The target is a TfoX N-terminal domain-containing protein from Rhodobacterales.

Target sequence: MPASPELIAHARDLFADIGEITVGGLFGGSALYVEGDVMFACIIAGTIYMKSDGTTQADFINAGSAPFTYPKANGETIVASLMSLPESASDDPDEARDWARLSYAPALKATEKKRIAKARKAAQKAAKS

Starting binder sequence: SMSKEELKEYFRKQFEIYKEKYEEFKKEGSTEDINDLFDKLGDFFIFLTDEEELKDELLEKLENASEDEKFDILFEMLKKVLYNQ

Predicted structure:
Amino acid sequence: MPASPELIAHARDLFADIGEITVGGLFGGSALYVEGDVMFACIIAGTIYMKSDGTTQADFINAGSAPFTYPKANGETIVASLMSLPESASDDPDEARDWARLSYAPALKATEKKRIAKARKAAQKAAKS
Amino acid sequence: SMSKEELKEYFRKQFEIYKEKYEEFKKEGSTEDINDLFDKLGDFFIFLTDEEELKDELLEKLENASEDEKFDILFEMLKKVLYNQ
């Protein structure tokens, strides 16, 4: 189910100070990008999730965040690369901005790997022509 | 918030919706829409995992794939992350 326009607008307002936010479709939810292609957050099933990695997960956990989890036959898959936005930040754009800035580095690292792959693919196509 | 059963059904429906979108774009010859669809699925995959080996596996499979194989590869890798297969 796509995020409501109201939730999308709220998320844009929360993160406005980090740069120009664009929103795209994401498997029935919404993806939030900065710099055009750096997906630093998403909205899945009404919850804002922030990109995370091993360098940031403790900060999110200490603030009360939980990872995205997905049910499977024998328990759950824990998607620790997605940590919920701390509840304290939901109505606090200054705090939300700080979380988005924390998520920027892991998001950029993921984006750079994809950028390199796309550049290699484009070069291969050009050489083949 | 969604129950476990609701979340499973939500993603099952999303996989079906994206398959239908892909088949429709193929039928229409909408190459730009197909590439955009692949880009969004790839974005979702690299967002869902922090494991460099999984990201490398996706990129290697896509590099070696024909255009006709890419949709199945993206779906397979997304299911691997979500279902731990």
């Amino acid at each position: 189910m796509p995020a409501s326009p109201e939730l999308i607008a709220h998320a844009r307002d929360l993160f406005a100070d980090i740069g120009e936010i664009t929103v795209g479709g994401l498997f029935g939810g919404s993806a939030l990008y900065v710099e055009g292609d750096v997906m630093f957050a998403c909205i899945i099933a009404g919850t804002i999730y922030m990109k995370s990695d091993g360098t940031t997960q403790a900060d999110f956990i200490n603030a009360g965040s939980a990872p995205f989890t997905y049910p499977k036959a024998n328990g759950e898959t824990i998607v620790a690369s997605l940590m919920s936005l701390p509840e304290s930040a939901s109505d606090d754009p200054d705090e939300a901005r700080d979380w988005a800035r924390l998520s920027y580095a892991p998001a950029l690292k993921a984006t750079e790997k994809k950028r390199i792959a796309k550049a290699r693919k484009a070069a291969q196509k050009a050489a083949k022509s | 918030s969604m129950s476990k059963e609701e979340l499973k059904e939500y993603f099952r429906k999303q996989f079906e919706i994206y398959k239908e979108k892909y088949e429709e774009f193929k039928k229409e010859g909408s190459t730009e829409d197909i590439n955009d669809l692949f880009d969004k699925l790839g974005d979702f995959f690299i967002f869902l995992t922090d494991e460099e080996e999984l990201k490398d596996e996706l990129l290697e499979k896509l590099e070696n794939a024909s255009e006709d194989e890419k949709f199945d590869i993206l779906f397979e890798m997304l299911k691997k992350v979500l279902y731990n297969q």

All structures and binding outcomes described here are computational predictions, and none has been measured.

The first design puts aspartate in place of Lys40, which lies in the binder's second helix and only grazes the target's Gly25 and Leu26. Predicted binding is essentially unchanged. The aspartate rests against Leu26 and hydrogen-bonds to the backbone of target Phe27, but losses around binder residues 46 and 47 may offset this. The starting sequence remains the best design so far.

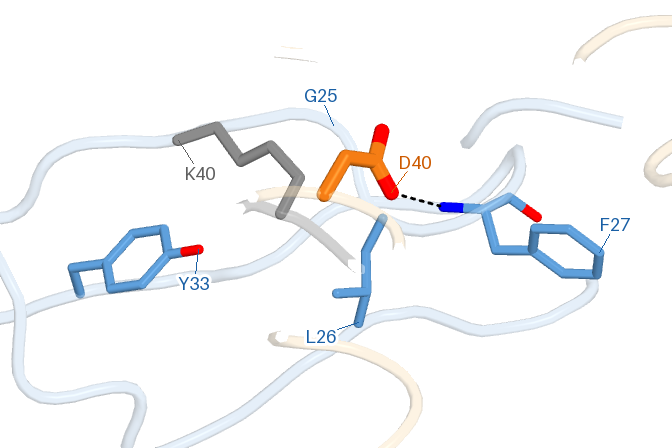
Aspartate in place of binder Lys40 near target Gly25, Leu26, Phe27 and Tyr33, with the old side chain gray, the new one orange and the target's residues blue. Throughout, dashed lines are the polar contacts of just the one model drawn; the description keeps to bonds found in a majority of the models.

The next design has alanine in place of Phe47 and isoleucine in place of Leu78. In the binder's second helix, Phe47 presses against target Met39, Lys51, Leu82 and their neighbors, while Leu78, in the fourth helix, hardly reaches target Phe27. Computed binding goes up sharply, and both mutations are carried forward. Ala47 still touches Met39 and Leu82 and keeps a backbone hydrogen bond to target Ser81, whereas Ile78 makes no lasting contact. The ring may have crowded this site, although the two mutations are not tested separately.

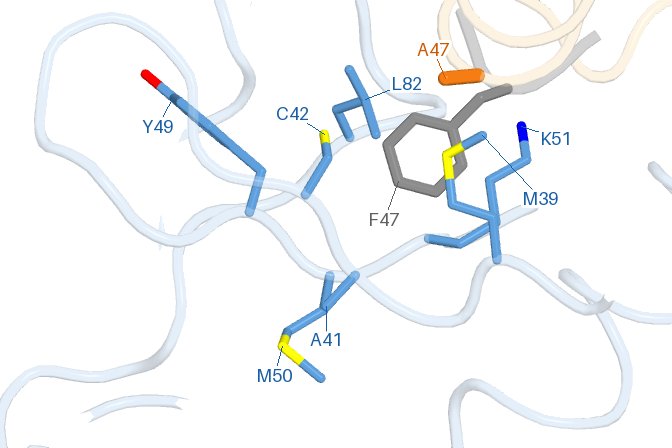
Alanine in place of binder Phe47, with target Met39, Ala41, Cys42, Lys51 and Leu82.

On this new background, the binder receives leucine in place of Tyr10, glutamate in place of Leu41 and serine in place of Phe44. Tyr10, in the first helix, lies against target Met1 and Gly28, and the other two help enclose target Phe27. The result is a far poorer predicted binder and is set aside. No reliable bound arrangement emerges, plausibly because charged and polar groups now replace the nonpolar cover around Phe27.

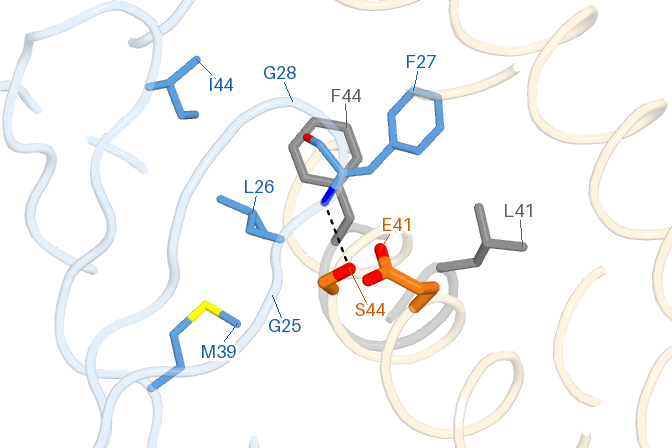
Serine in place of binder Phe44 and glutamate in place of Leu41, with target Leu26, Phe27, Gly28 and Met39.

Another design combines valine in place of Lys40 with tyrosine in place of both Glu52 and Leu59. In the binder's third helix, Glu52 forms a salt bridge with target Lys113, and Leu59 leans on the same lysine. Predicted binding is greatly reduced, so none of these is kept. The model cannot place the binder with confidence; the missing charge pair is one possible cause.

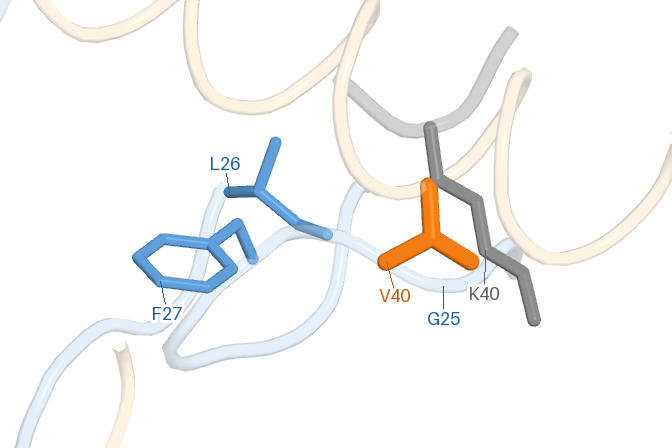
Valine in place of binder Lys40, with target Gly25, Leu26 and Phe27.

Phenylalanine in place of Leu41 comes next, with histidine in place of both Asp56 and Leu59. Binder Leu41 touches target Phe27, and Asp56 makes another salt bridge to target Lys113. The combination is predicted to be very harmful and is dropped. Again the binding mode is unresolved. A mostly neutral histidine would be a weak partner for lysine, but the added bulk at position 41 could also matter.

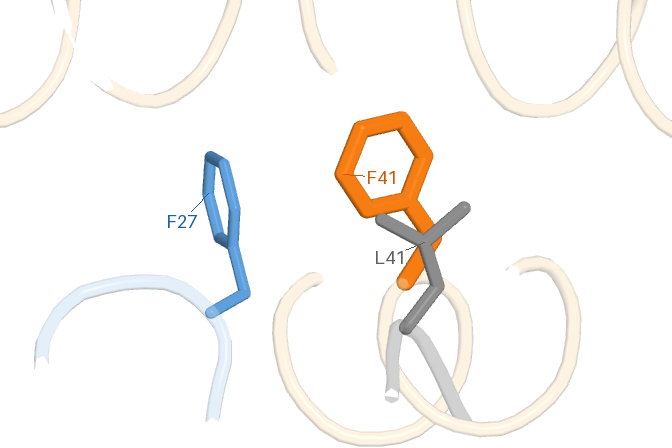
Phenylalanine in place of binder Leu41, beside target Phe27.

A single mutation puts leucine in place of binder Ile46, which touches target Ala110 and Lys114 and bonds through its backbone to target Lys51. Predicted binding is improved, making this the best design so far. The contacts stay the same and so do not explain the gain, though leucine generally suits a helix better than the beta-branched isoleucine.

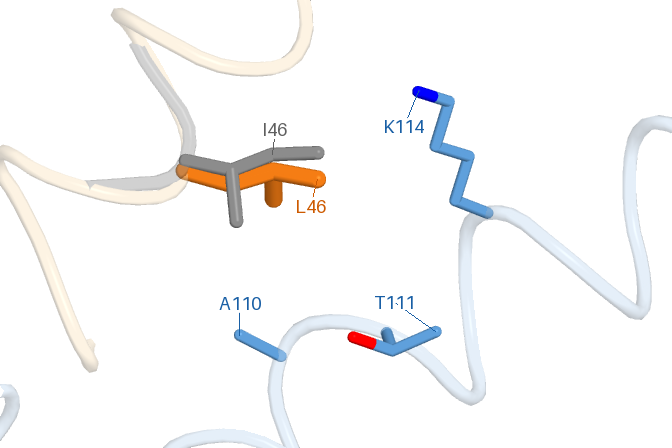
Leucine in place of binder Ile46, with target Ala110, Thr111 and Lys114.

The following design carries histidine in place of Tyr10, isoleucine in place of Phe15 and tyrosine in place of Phe44. Binder Tyr10 hydrogen-bonds to the backbone of target Met1 and Gly28, and both phenylalanines flank target Phe27. Computed binding goes down steeply, and the mutations are discarded. The new residues keep their predecessors' partners, leaving the cause unclear. A looser or more polar pocket around Phe27 is one possibility.

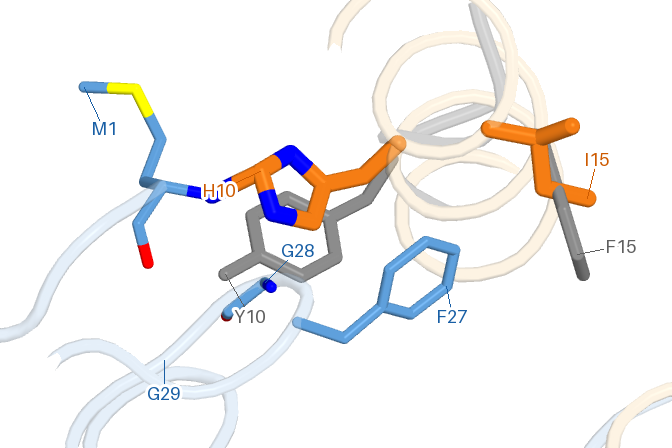
Histidine in place of binder Tyr10 and isoleucine in place of Phe15, with target Met1, Phe27, Gly28 and Gly29.

Next the binder takes isoleucine in place of Leu48, histidine in place of Glu63 and glutamine in place of Leu82. Leu48 sits against target Phe68 and Val79, Glu63 pairs with target Arg120, and the binder's Leu82 meets target Tyr70 and Thr77. This is a much poorer predicted binder and goes no further. The binder shifts on the target: Ile48 makes only glancing contact, the salt bridge disappears, and Gln82 lacks the backbone bond to Thr77. Any of these losses could contribute.

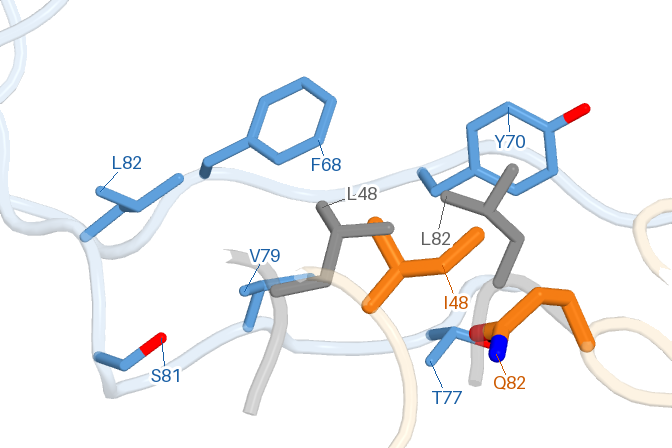
Glutamine in place of binder Leu82 and isoleucine in place of Leu48, with target Phe68, Tyr70, Thr77, Val79 and Ser81.

Leucine in place of Phe11 alters a residue in the binder's first helix that nestles among target Phe27, Ile44, Phe68 and Tyr70. Predicted binding is strongly reduced, and the phenylalanine stays. Leucine reaches only Phe27 and Tyr70, suggesting that a broad ring is needed to span this largely aromatic patch.

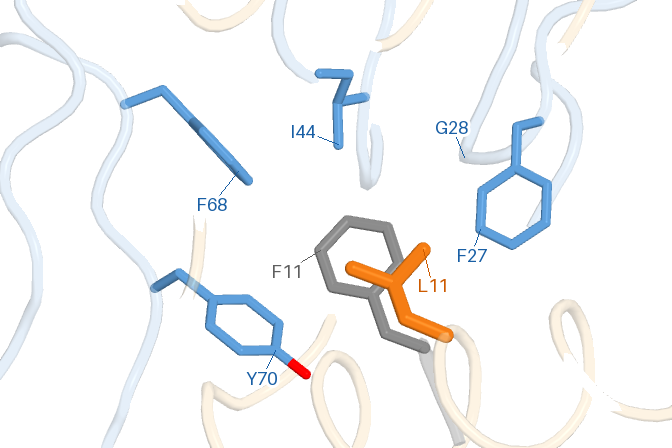
Leucine in place of binder Phe11, with target Phe27, Ile44, Phe68 and Tyr70.

Glycine in place of binder Asp43 removes a side chain that hydrogen-bonds to target Tyr33, touches target Met39 and forms a salt bridge with target Lys114. The mutation is predicted to be severely harmful and is not retained. No dependable complex is obtained, probably because glycine offers none of these interactions and also tends to destabilize a helix.

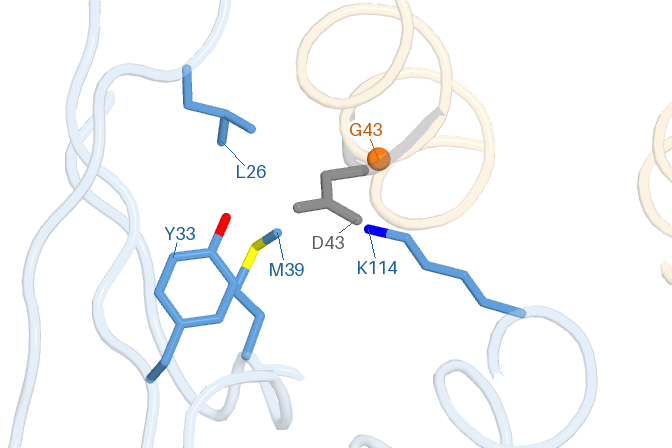
Glycine in place of binder Asp43, laid onto the earlier design's pose, with target Leu26, Tyr33, Met39 and Lys114.

Phenylalanine in place of Leu59 changes a binder residue whose only partner is target Lys113. Computed binding goes up, and this becomes the best design so far. The ring also reaches target Lys114 and Ala117, and likely benefits from covering the nonpolar stems of the lysines. Tyrosine and histidine appeared here only alongside other mutations, so their own effects are unknown.

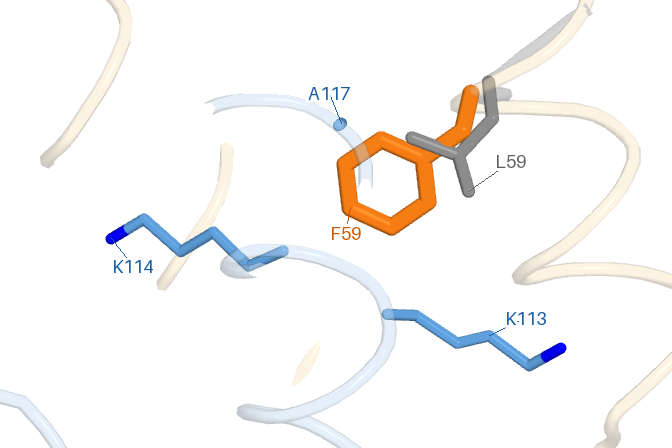
Phenylalanine in place of binder Leu59, with target Lys113, Lys114 and Ala117.

A further design has tyrosine in place of both Asp39 and Lys40, and glutamate in place of the new Phe59. Binder Asp39 pairs with target Lys118, Lys40 is marginal to the interface, and Phe59 covers the lysine stems. Predicted binding is much reduced, so the set is abandoned. The binder's placement becomes uncertain, perhaps because both the salt bridge and the ring's packing are given up.

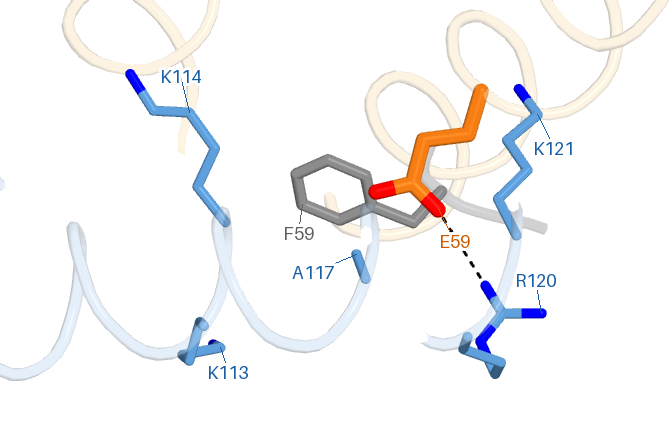
Glutamate in place of binder Phe59, with target Lys113, Lys114, Ala117, Arg120 and Lys121.

Methionine in place of Gln14 is then paired with leucine in place of Ala47. Binder Gln14 touches target Phe27 and hydrogen-bonds to the backbone of Gly28, while Ala47 faces target Met39 and Leu82. Together they are predicted to be highly harmful, and neither is kept. Met14 loses the hydrogen bond. Leu47 reaches target Leu26 and Lys51, but its binder neighbors Leu46 and Leu48 lose contacts, which again hints at crowding without isolating it.

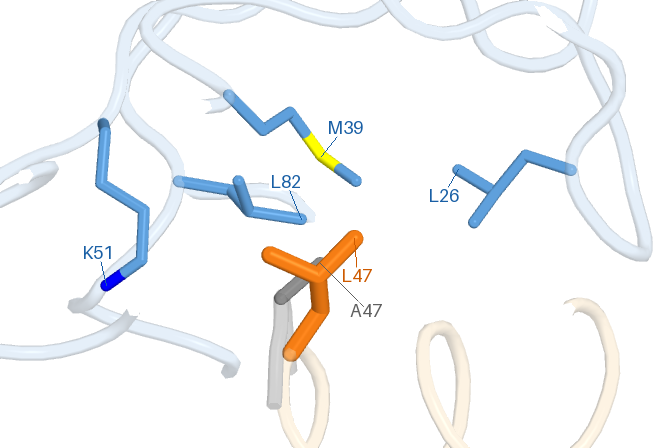
Leucine in place of binder Ala47, with target Leu26, Met39, Lys51 and Leu82.

With methionine in place of binder Glu52, the residue being replaced is a salt-bridge partner of target Lys113. Computed binding goes down markedly, and the glutamate is retained. Methionine lies against target Lys109 and Lys113 but cannot balance their charge, and binder Gln14 also loses its hold on target Gly28. Nonpolar contact seems a poor substitute for an acid here.

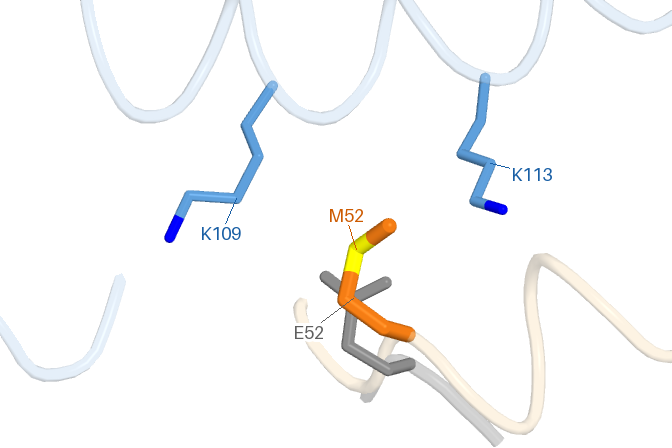
Methionine in place of binder Glu52, with target Lys109 and Lys113.

Serine in place of Asp50 is tried with arginine in place of Tyr83. Asp50, in the loop after the binder's second helix, abuts target Asp53, and Tyr83 rests on target Tyr70. Predicted binding is about unchanged, and the best design so far stands. Ser50 hydrogen-bonds to target Lys51 and the backbone of Ser52, while Arg83 only brushes the target, so a gain and a loss may cancel.

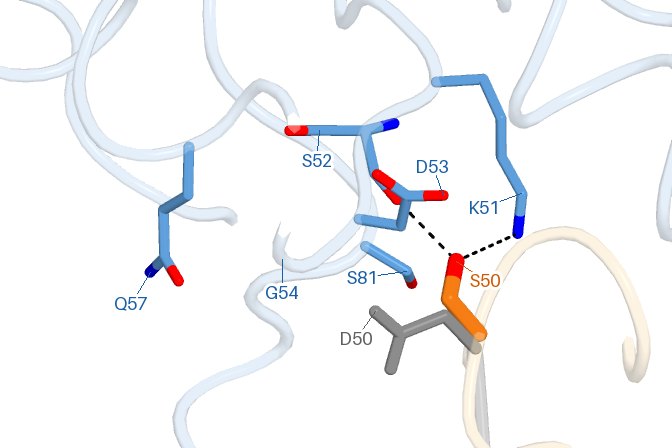
Serine in place of binder Asp50, with target Lys51, Ser52, Asp53 and Ser81.

Another combination gives the binder phenylalanine in place of Tyr10, aspartate in place of Lys40 and asparagine in place of Asp50. The original residues respectively contact target Met1 and Gly28, skim Gly25 and Leu26, and adjoin Asp53. This design is a better predicted binder, and all three mutations are kept. Phe10 still touches Gly28, and Asp40 bonds to the backbone of target Phe27. Asn50 bonds to target Lys51 and Ser52 and removes a like charge beside Asp53. No mutation can take sole credit, and Asp40 alone made no clear difference earlier.

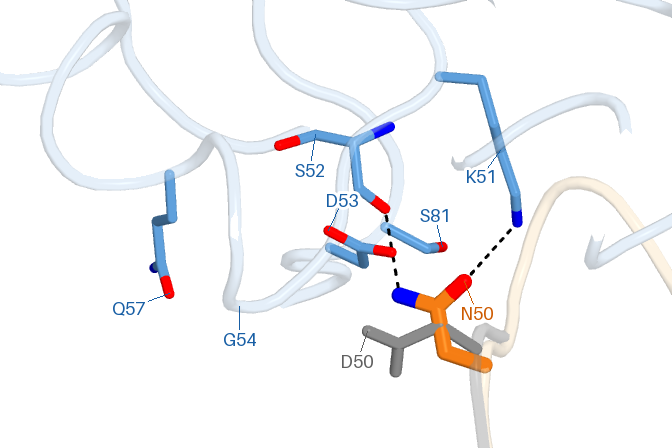
Asparagine in place of binder Asp50, with target Lys51, Ser52, Asp53 and Ser81.

That design is the best overall, with a confidently modelled interface and far better predicted binding than the start. It carries Phe10, Asp40, Leu46, Ala47, Asn50, Phe59 and Ile78.

Final binder sequence: SMSKEELKEFFRKQFEIYKEKYEEFKKEGSTEDINDLFDDLGDFFLALTNEEELKDELFEKLENASEDEKFDILFEMIKKVLYNQ

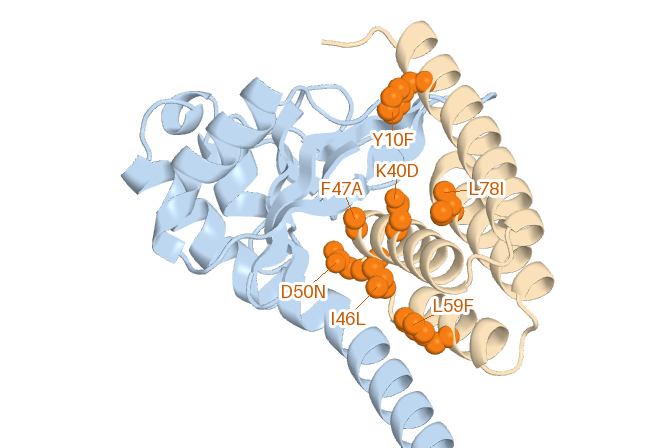
The whole final complex, with the target pale blue, the binder pale orange and the side chains that differ from the start shown as orange spheres.

For this target, the predictions favor a nonpolar pocket around its Phe27, lined by binder Phe11, Phe15, Leu41 and Phe44, with the ring at position 11 extending to target Phe68 and Tyr70. They favor acids at binder positions 43 and 52, facing target Lys114 and Lys113, with leucine at 46 and phenylalanine at 59 against the same target helix. Evidence from combined mutations more tentatively supports a small residue at 47, leucine at 48, a neutral hydrogen-bonding residue at 50, and acids at 56 and 63. The changes to avoid are shrinking Phe11, removing the acid at 43 or 52 and, less certainly, adding bulk at 47 or polarity to the pocket around Phe27.